Scientist: The target is a DUF6262 family protein from Streptomyces: MNRKRARVLKTLNEMTVKGEKITFLRLARTARVSNWLVYAEGLREHIEEAIKKQSGAAQREAEAGSDVSTESLAADLELATAELRILRAERDQLKAAMSRLRETEAERDQLRELLKETEEKLKPTLKESRSPSSHRAGK

The starting design is a 65-residue minibinder: SEEEEAIVEDTAEALENLPEMIEEAKEGGVSPEEVAVIRVMMAADIMSDLSNPRIMRMVVRKLAA

Computed backbone of the complex, before any changes:
């Protein structure tokens, strides 16, 4: 438990020193721990902080080497913010669609099972009697 | 790119191993409530990566092969 957490944090520090790009899944693979562990409360916060610091450090180095106006940075931030809003909305719509798809699949599986049970009950009867010709249109 | 390819490999592996990881957490004594939270958090990160259409297409293609 604590050993695996310590290994994750040690690996995180090593990746930071080497300048390797840090992601949750890459860290889990590198530290040789199960992916669920890096998402556990406590560790996730440290990993997010390290990723943020890595991005911030890269940003500072780039800014130190360039002469960028405040107006240009404000425009870039506004564009990035608008893009993030659009992507978040699309993500939320996809999540909702996937949830409804799972519900529909579950309903379909339930109907298939009910149909299978009905066929099993009717098979001995259908062998000795003719099948009904009429069907009720859905609802 | 090699960065996108790495993301694709990691995401595809996570999707393939999700049931095994859930069982590993249970065997490690993680409560059912914590397992549910971890599952949602991991799914959210995976879905965030898949919001990039290029990444999504590459992951789907990799899993179909």
């Amino acid at each position: 438990m604590n050993r695996k957490r310590a290994r994750v944090l040690k690996t995180l520090n090593e990746m930071t020193v080497k300048g390797e790009k840090i992601t949750f899944l890459r860290l889990a693979r590198t530290a040789r721990v199960s992916n669920w562990l890096v998402y556990a409360e406590g560790l996730r916060e440290h990993i997010e902080e390290a990723i943020k610091k890595q991005s911030g450090a890269a940003q500072r180095e780039a800014e130190a080497g360039s002469d960028v106006s405040t107006e240009s940075l404000a425009a870039d931030l506004e564009l990035a913010t608008a893009e993030l809003r659009i992507l978040r909305a699309e993500r939320d719509q996809l999540k909702a669609a996937m949830s409804r798809l799972r519900e529909t699949e579950a309903e379909r599986d339930q109907l298939r099972e009910l149909l299978k049970e009905t066929e099993e009950k009717l098979k001995p009867t259908l062998k000795e009697s003719r099948s009904p010709s009429s069907h009720r249109a859905g609802k | 790119s090699e960065e996108e390819e790495a993301i694709v490999e990691d995401t595809a592996e996570a999707l393939e191993n999700l049931p095994e990881m859930i069982e590993e957490a249970k065997e490690g004594g993680v409560s059912p409530e914590e397992v549910a939270v971890i599952r949602v958090m991991m799914a959210a990160d995976i879905m965030s990566d898949l919001s990039n259409p290029r990444i999504m297409r590459m992951v789907v293609r990799k899993l179909a092969a």

What does the site look like?

Colleague: It is mostly helical. The target offers basic residues such as R26, R29 and R44, aromatic W36 and Y39, and leucines including L25, L94 and L101. All structures and outcomes here are computed predictions, not measurements.

Scientist: Call the best design so far the template. True or false: D45L changes its binding very little.

Colleague: False; predicted binding deteriorates. The edit replaces an acid in binder helix 2 with a hydrophobic side chain. Neither design can be placed reliably on the target, so contacts cannot explain the loss.

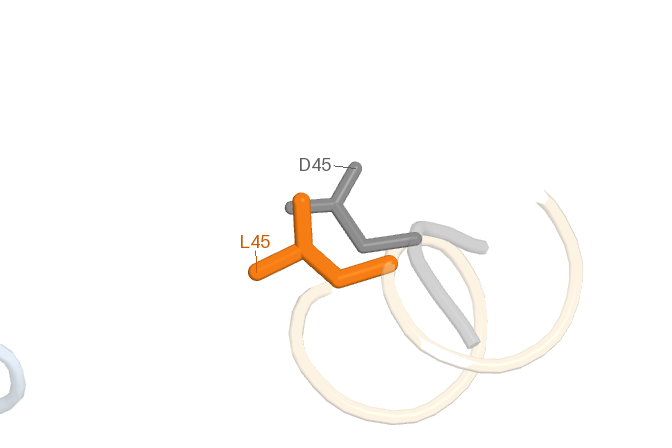
D45L, with the old side chain gray and the new orange; target residues, blue in other close-ups, are too distant to appear. Throughout, dashed lines are the polar contacts of just the one model drawn; the text goes by what most predictions agree on, which may be fewer bonds.

Scientist: Does V40A make the binder less effective?

Colleague: No, more effective in the prediction, and this mutant becomes the template. It now has a credible position on the target, although A40, in helix 2, makes no lasting contact there. The smaller, helix-friendly alanine may help the binder's own fold.

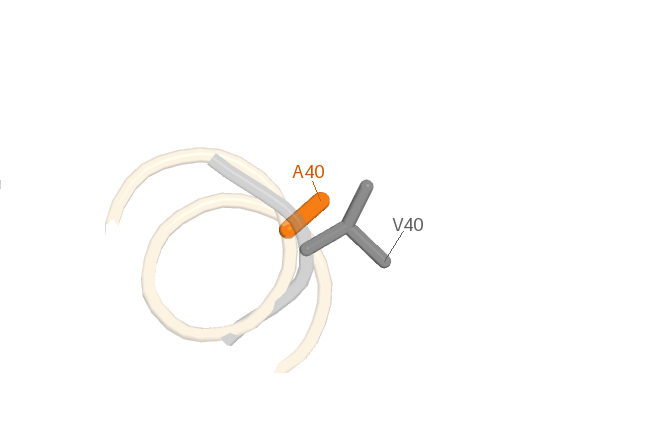
V40A, with no target residue near enough to draw.

Scientist: How does D10W stack up against the template?

Colleague: Far behind on predicted binding. D10, in binder helix 1, lies against target L25 and R26 and forms salt bridges with R26 and R29. Tryptophan has no charge to pair with those arginines, which may be why the mutant's placement becomes uncertain.

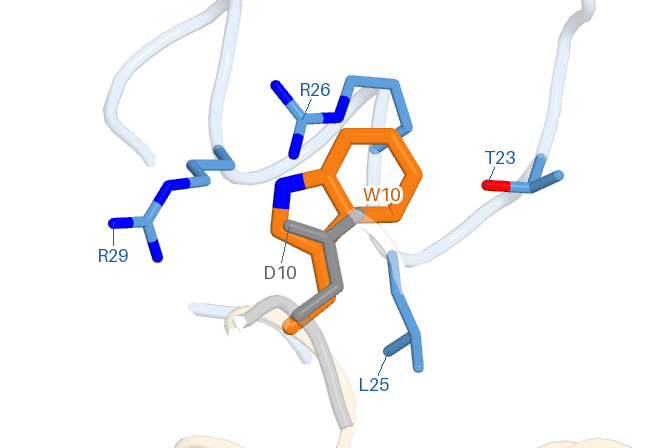
D10W beside target T23, L25, R26 and R29.

Scientist: What is the expected outcome of D45F?

Colleague: Binding is likely to be severely impaired. In this template, binder D45 rests against target Y39 and hydrogen-bonds to it. Phenylalanine might seem a good neighbour for tyrosine, but it cannot keep that bond, and no dependable complex emerges.

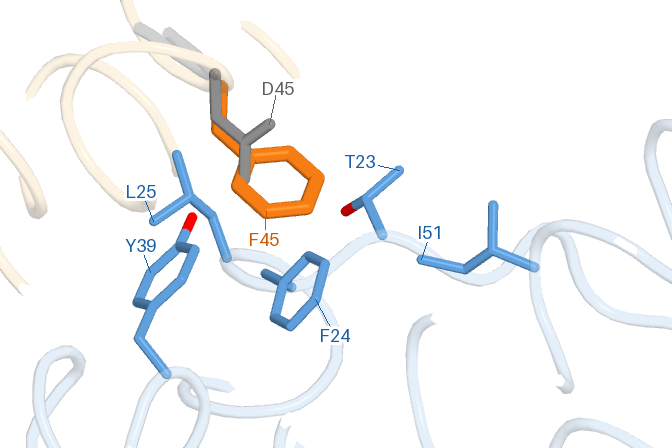
D45F with target F24, L25 and Y39.

Scientist: Does P19V reduce affinity?

Colleague: Yes, predicted affinity falls sharply. P19, in binder helix 1, has no persistent target contact, yet the mutant loses its defined placement. Contacts don't explain this; perhaps proline sets a bend the binder needs.

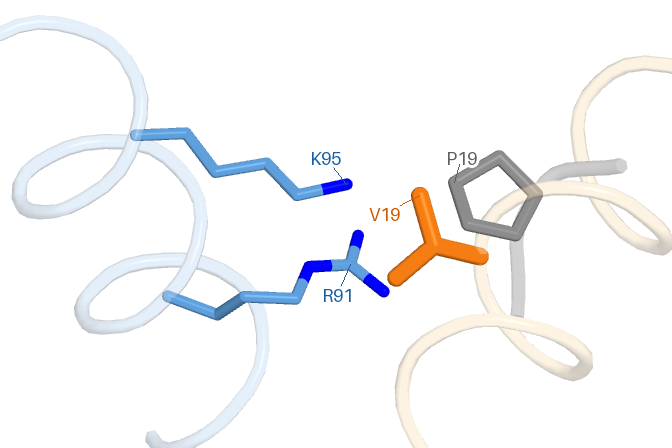
P19V near target R91 and K95.

Scientist: True or false: E24I changes binding very little.

Colleague: False; modelled binding deteriorates greatly. E24, in binder helix 1, hydrogen-bonds to target S34. Isoleucine's side chain cannot do that, a plausible reason the mutant has no clear binding position.

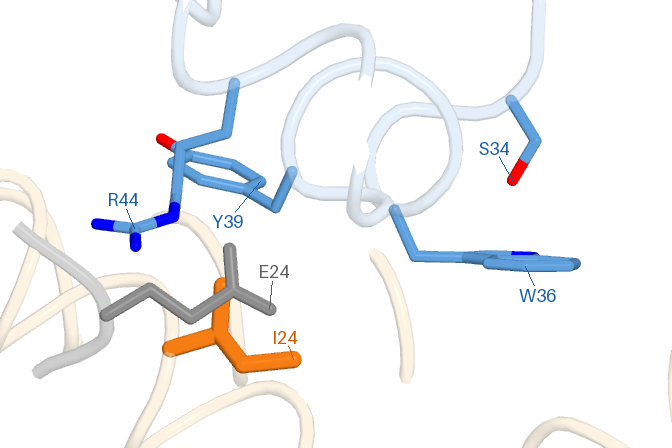
E24I with target S34, W36, Y39 and R44.

Scientist: Does I38S make the binder less effective?

Colleague: Yes, it is predicted to bind less well. I38, in binder helix 2, nestles against target W36, Y39 and A40. Small, polar serine would probably leave that hydrophobic patch poorly covered, and the mutant's position is unresolved.

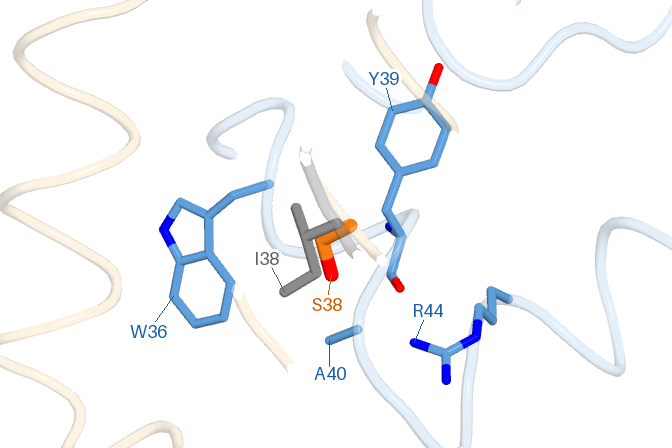
I38S with target W36, Y39, A40 and R44.

Scientist: How does M42P compare with the template?

Colleague: It is far behind in computed binding. Binder M42 sits against target N35 and Y39, whereas the mutant has no trustworthy fit. Proline removes the long side chain and probably disrupts helix 2 as well.

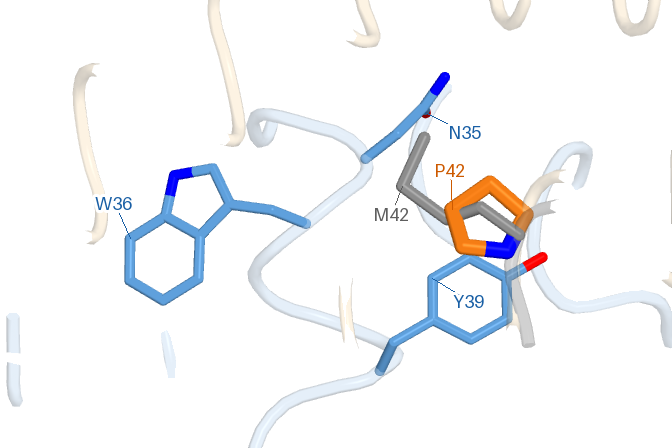
M42P beside target N35, W36 and Y39.

Scientist: What should we expect from D45L, now with V40A present?

Colleague: Binding is expected to be much weaker. Leucine cannot make the aspartate's hydrogen bond to target Y39, and the complex becomes uncertain. Together with D45F, this suggests that hydrophobic bulk is no substitute for the polar contact.

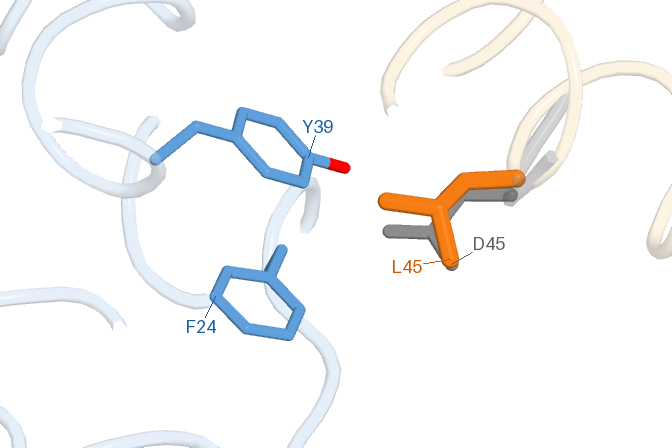
D45L with target F24 and Y39.

Scientist: Does E13W lower affinity?

Colleague: Yes, the predicted drop is large. E13, in binder helix 1, forms a salt bridge with target R29, while the tryptophan mutant cannot be placed with confidence. Those target arginines seem to favor acidic partners.

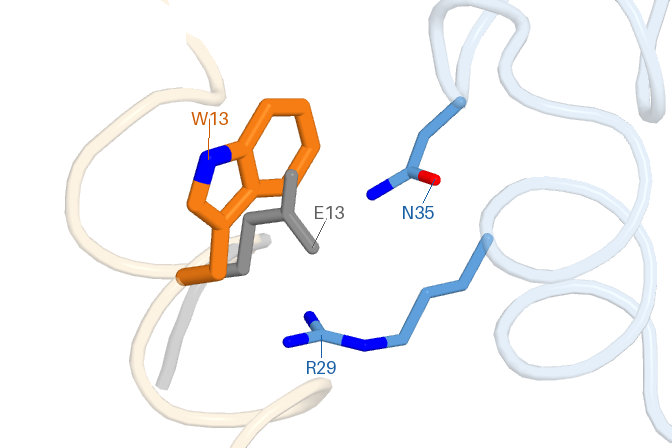
E13W near target R29 and N35.

Scientist: True or false: G28A makes little difference.

Colleague: False; predicted binding improves, and the template becomes V40A+G28A. Glycine here in helix 1 had no stable target contact, but alanine's methyl group meets target W36. The binder also shifts, and its E3 gains a salt bridge with target K21. Both contacts could contribute, as could a steadier helix.

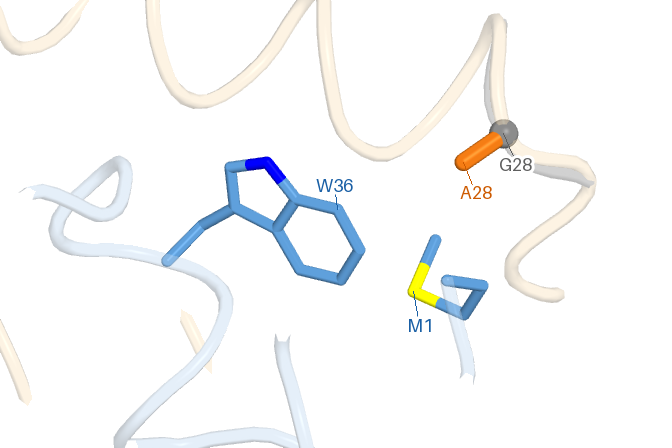
G28A with target M1 and W36.

Scientist: Does R39K make the binder less effective?

Colleague: No, about equally effective as modelled, so the template stays. The binder moves, but neither arginine nor lysine at this helix 2 position keeps hold of the target, and the positive charge is preserved.

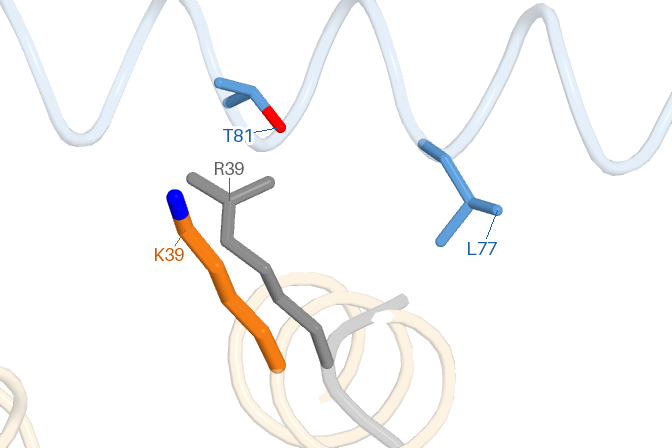
R39K near target L77 and T81.

Scientist: Where does M47W stand against the template?

Colleague: Far behind on predicted binding. M47, in binder helix 2, has no consistent target contact, and the mutant lacks a reliable placement. No lost contact accounts for that, though the large ring may be hard to accommodate.

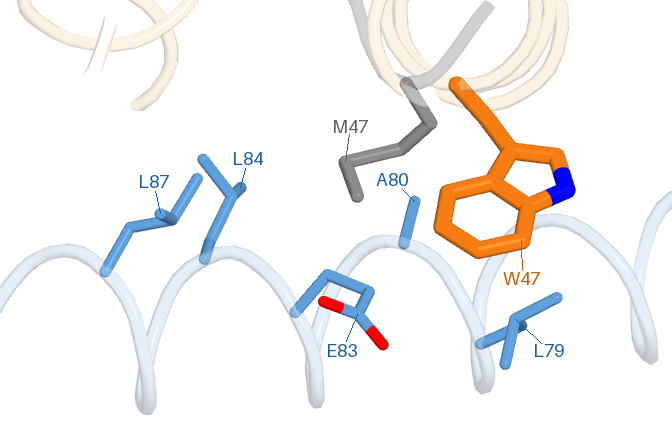
M47W with target L79, A80, E83, L84 and L87.

Scientist: What is the expected outcome of V37E?

Colleague: Binding is likely to be impaired. V37, in binder helix 2, only grazes target R44. Glutamate forms a salt bridge with that arginine, but the binder shifts and its E34 loses its own bridge to it. The new pairing apparently displaces an existing one.

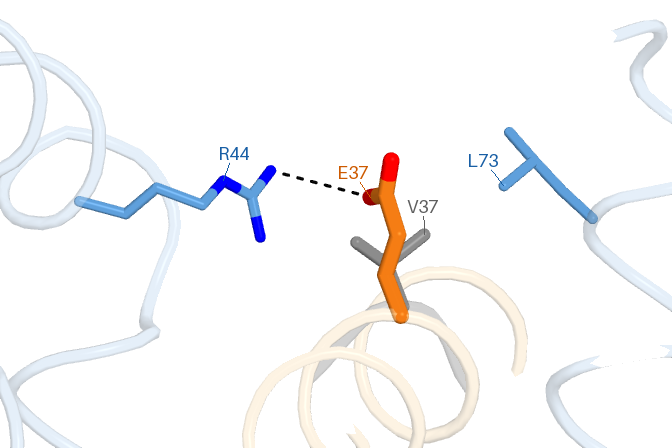
V37E with target R44 and L73.

Scientist: Does M21D reduce affinity?

Colleague: No, it raises predicted affinity greatly, and the edit joins the template. Methionine here in helix 1 lay against target N35; aspartate lies against target W36 instead. The binder repositions, and its E24 now both touches W36 and hydrogen-bonds to it. The shorter side chain may allow a closer fit around that ring.

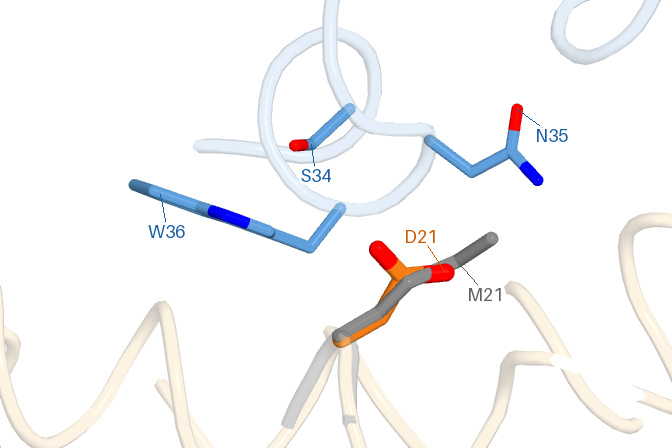
M21D beside target S34, N35 and W36.

Scientist: True or false: M47I changes binding very little.

Colleague: True in the prediction, so it isn't carried forward. In this template, binder M47 just brushes target E90 and L94; isoleucine meets target E83 as the binder shifts. This position seems to tolerate a moderate hydrophobic side chain better than tryptophan, though the templates differ.

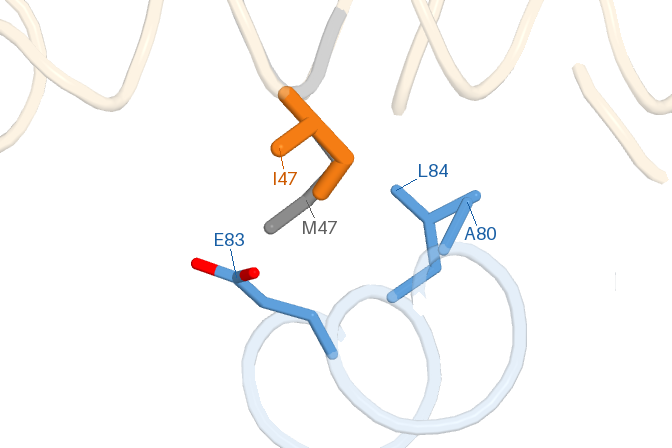
M47I with target A80, E83 and L84.

Scientist: Does V60Y make the binder less effective?

Colleague: No, computed binding is about the same, and valine stays. V60, in binder helix 3, contacts target L101. Tyrosine instead hydrogen-bonds to target E90 and leans on L94, apparently an even trade.

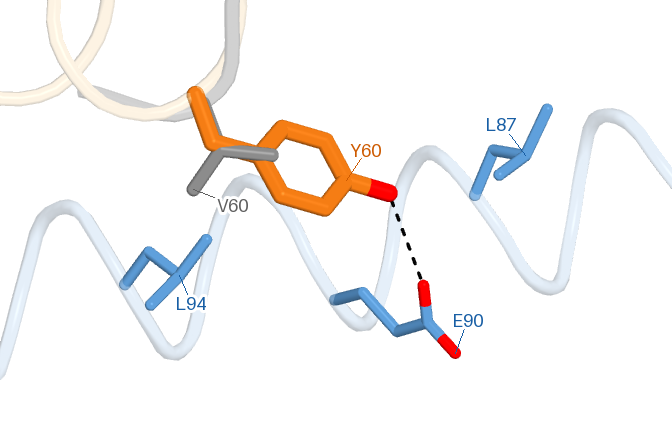
V60Y with target L87, E90 and L94.

Scientist: How does D10W stack up against the current template?

Colleague: Behind it on predicted binding. Tryptophan lies across target L25, R26 and R29, but aspartate's salt bridges are gone. Binder E3 gains a bridge to target R26, while binder A6 loses its backbone hydrogen bond to that residue. The new contacts seem not to repay the losses.

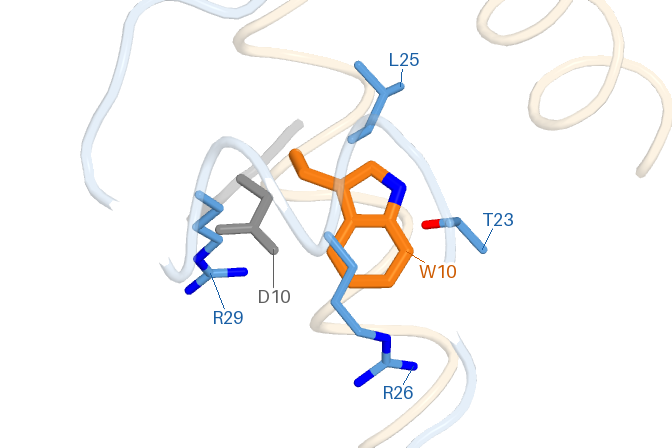
D10W among target T23, L25, R26 and R29.

Scientist: Which design comes out best overall?

Colleague: V40A+G28A+M21D, predicted to bind far better than the start, with a confidently modelled interface: SEEEEAIVEDTAEALENLPEDIEEAKEAGVSPEEVAVIRAMMAADIMSDLSNPRIMRMVVRKLAA

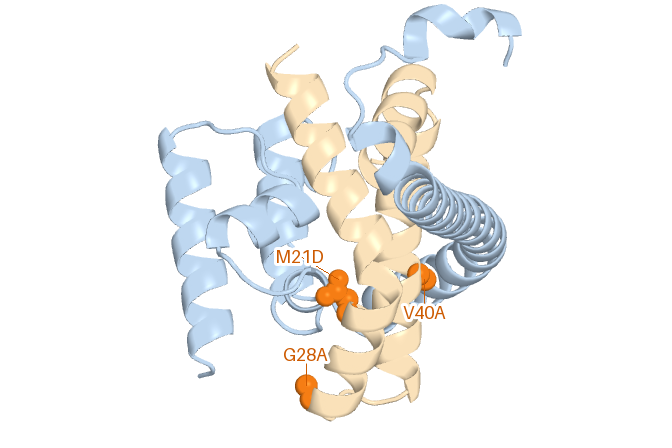
The whole final complex, with the target pale blue, the binder pale orange and the side chains changed by V40A+G28A+M21D as orange spheres.

Scientist: So what does this target want from a binder?

Colleague: The predictions favor a close fit around target W36 and Y39. Small A25 and A28 and acidic D21 and E24 from binder helix 1 gather around the tryptophan, along with V30 in the loop. From helix 2, hydrophobic I38 and M42 meet both rings, M41 meets the tyrosine, and D45 hydrogen-bonds to it.

They also favor acids facing the target's basic residues: binder D10 at target R26 and R29, and binder E34 at target R44. Binder E13 is worth keeping too, although its bridge appears only in an earlier template. Away from direct contact, the binder does better with alanine than valine at 40, and with proline than valine at 19.

The predictions argue against hydrophobic replacements for the binder's acids at 10, 13, 24 and 45, and against serine at 38, proline at 42, tryptophan at 47 or a competing acid at 37. A new contact has to be weighed against whatever it displaces.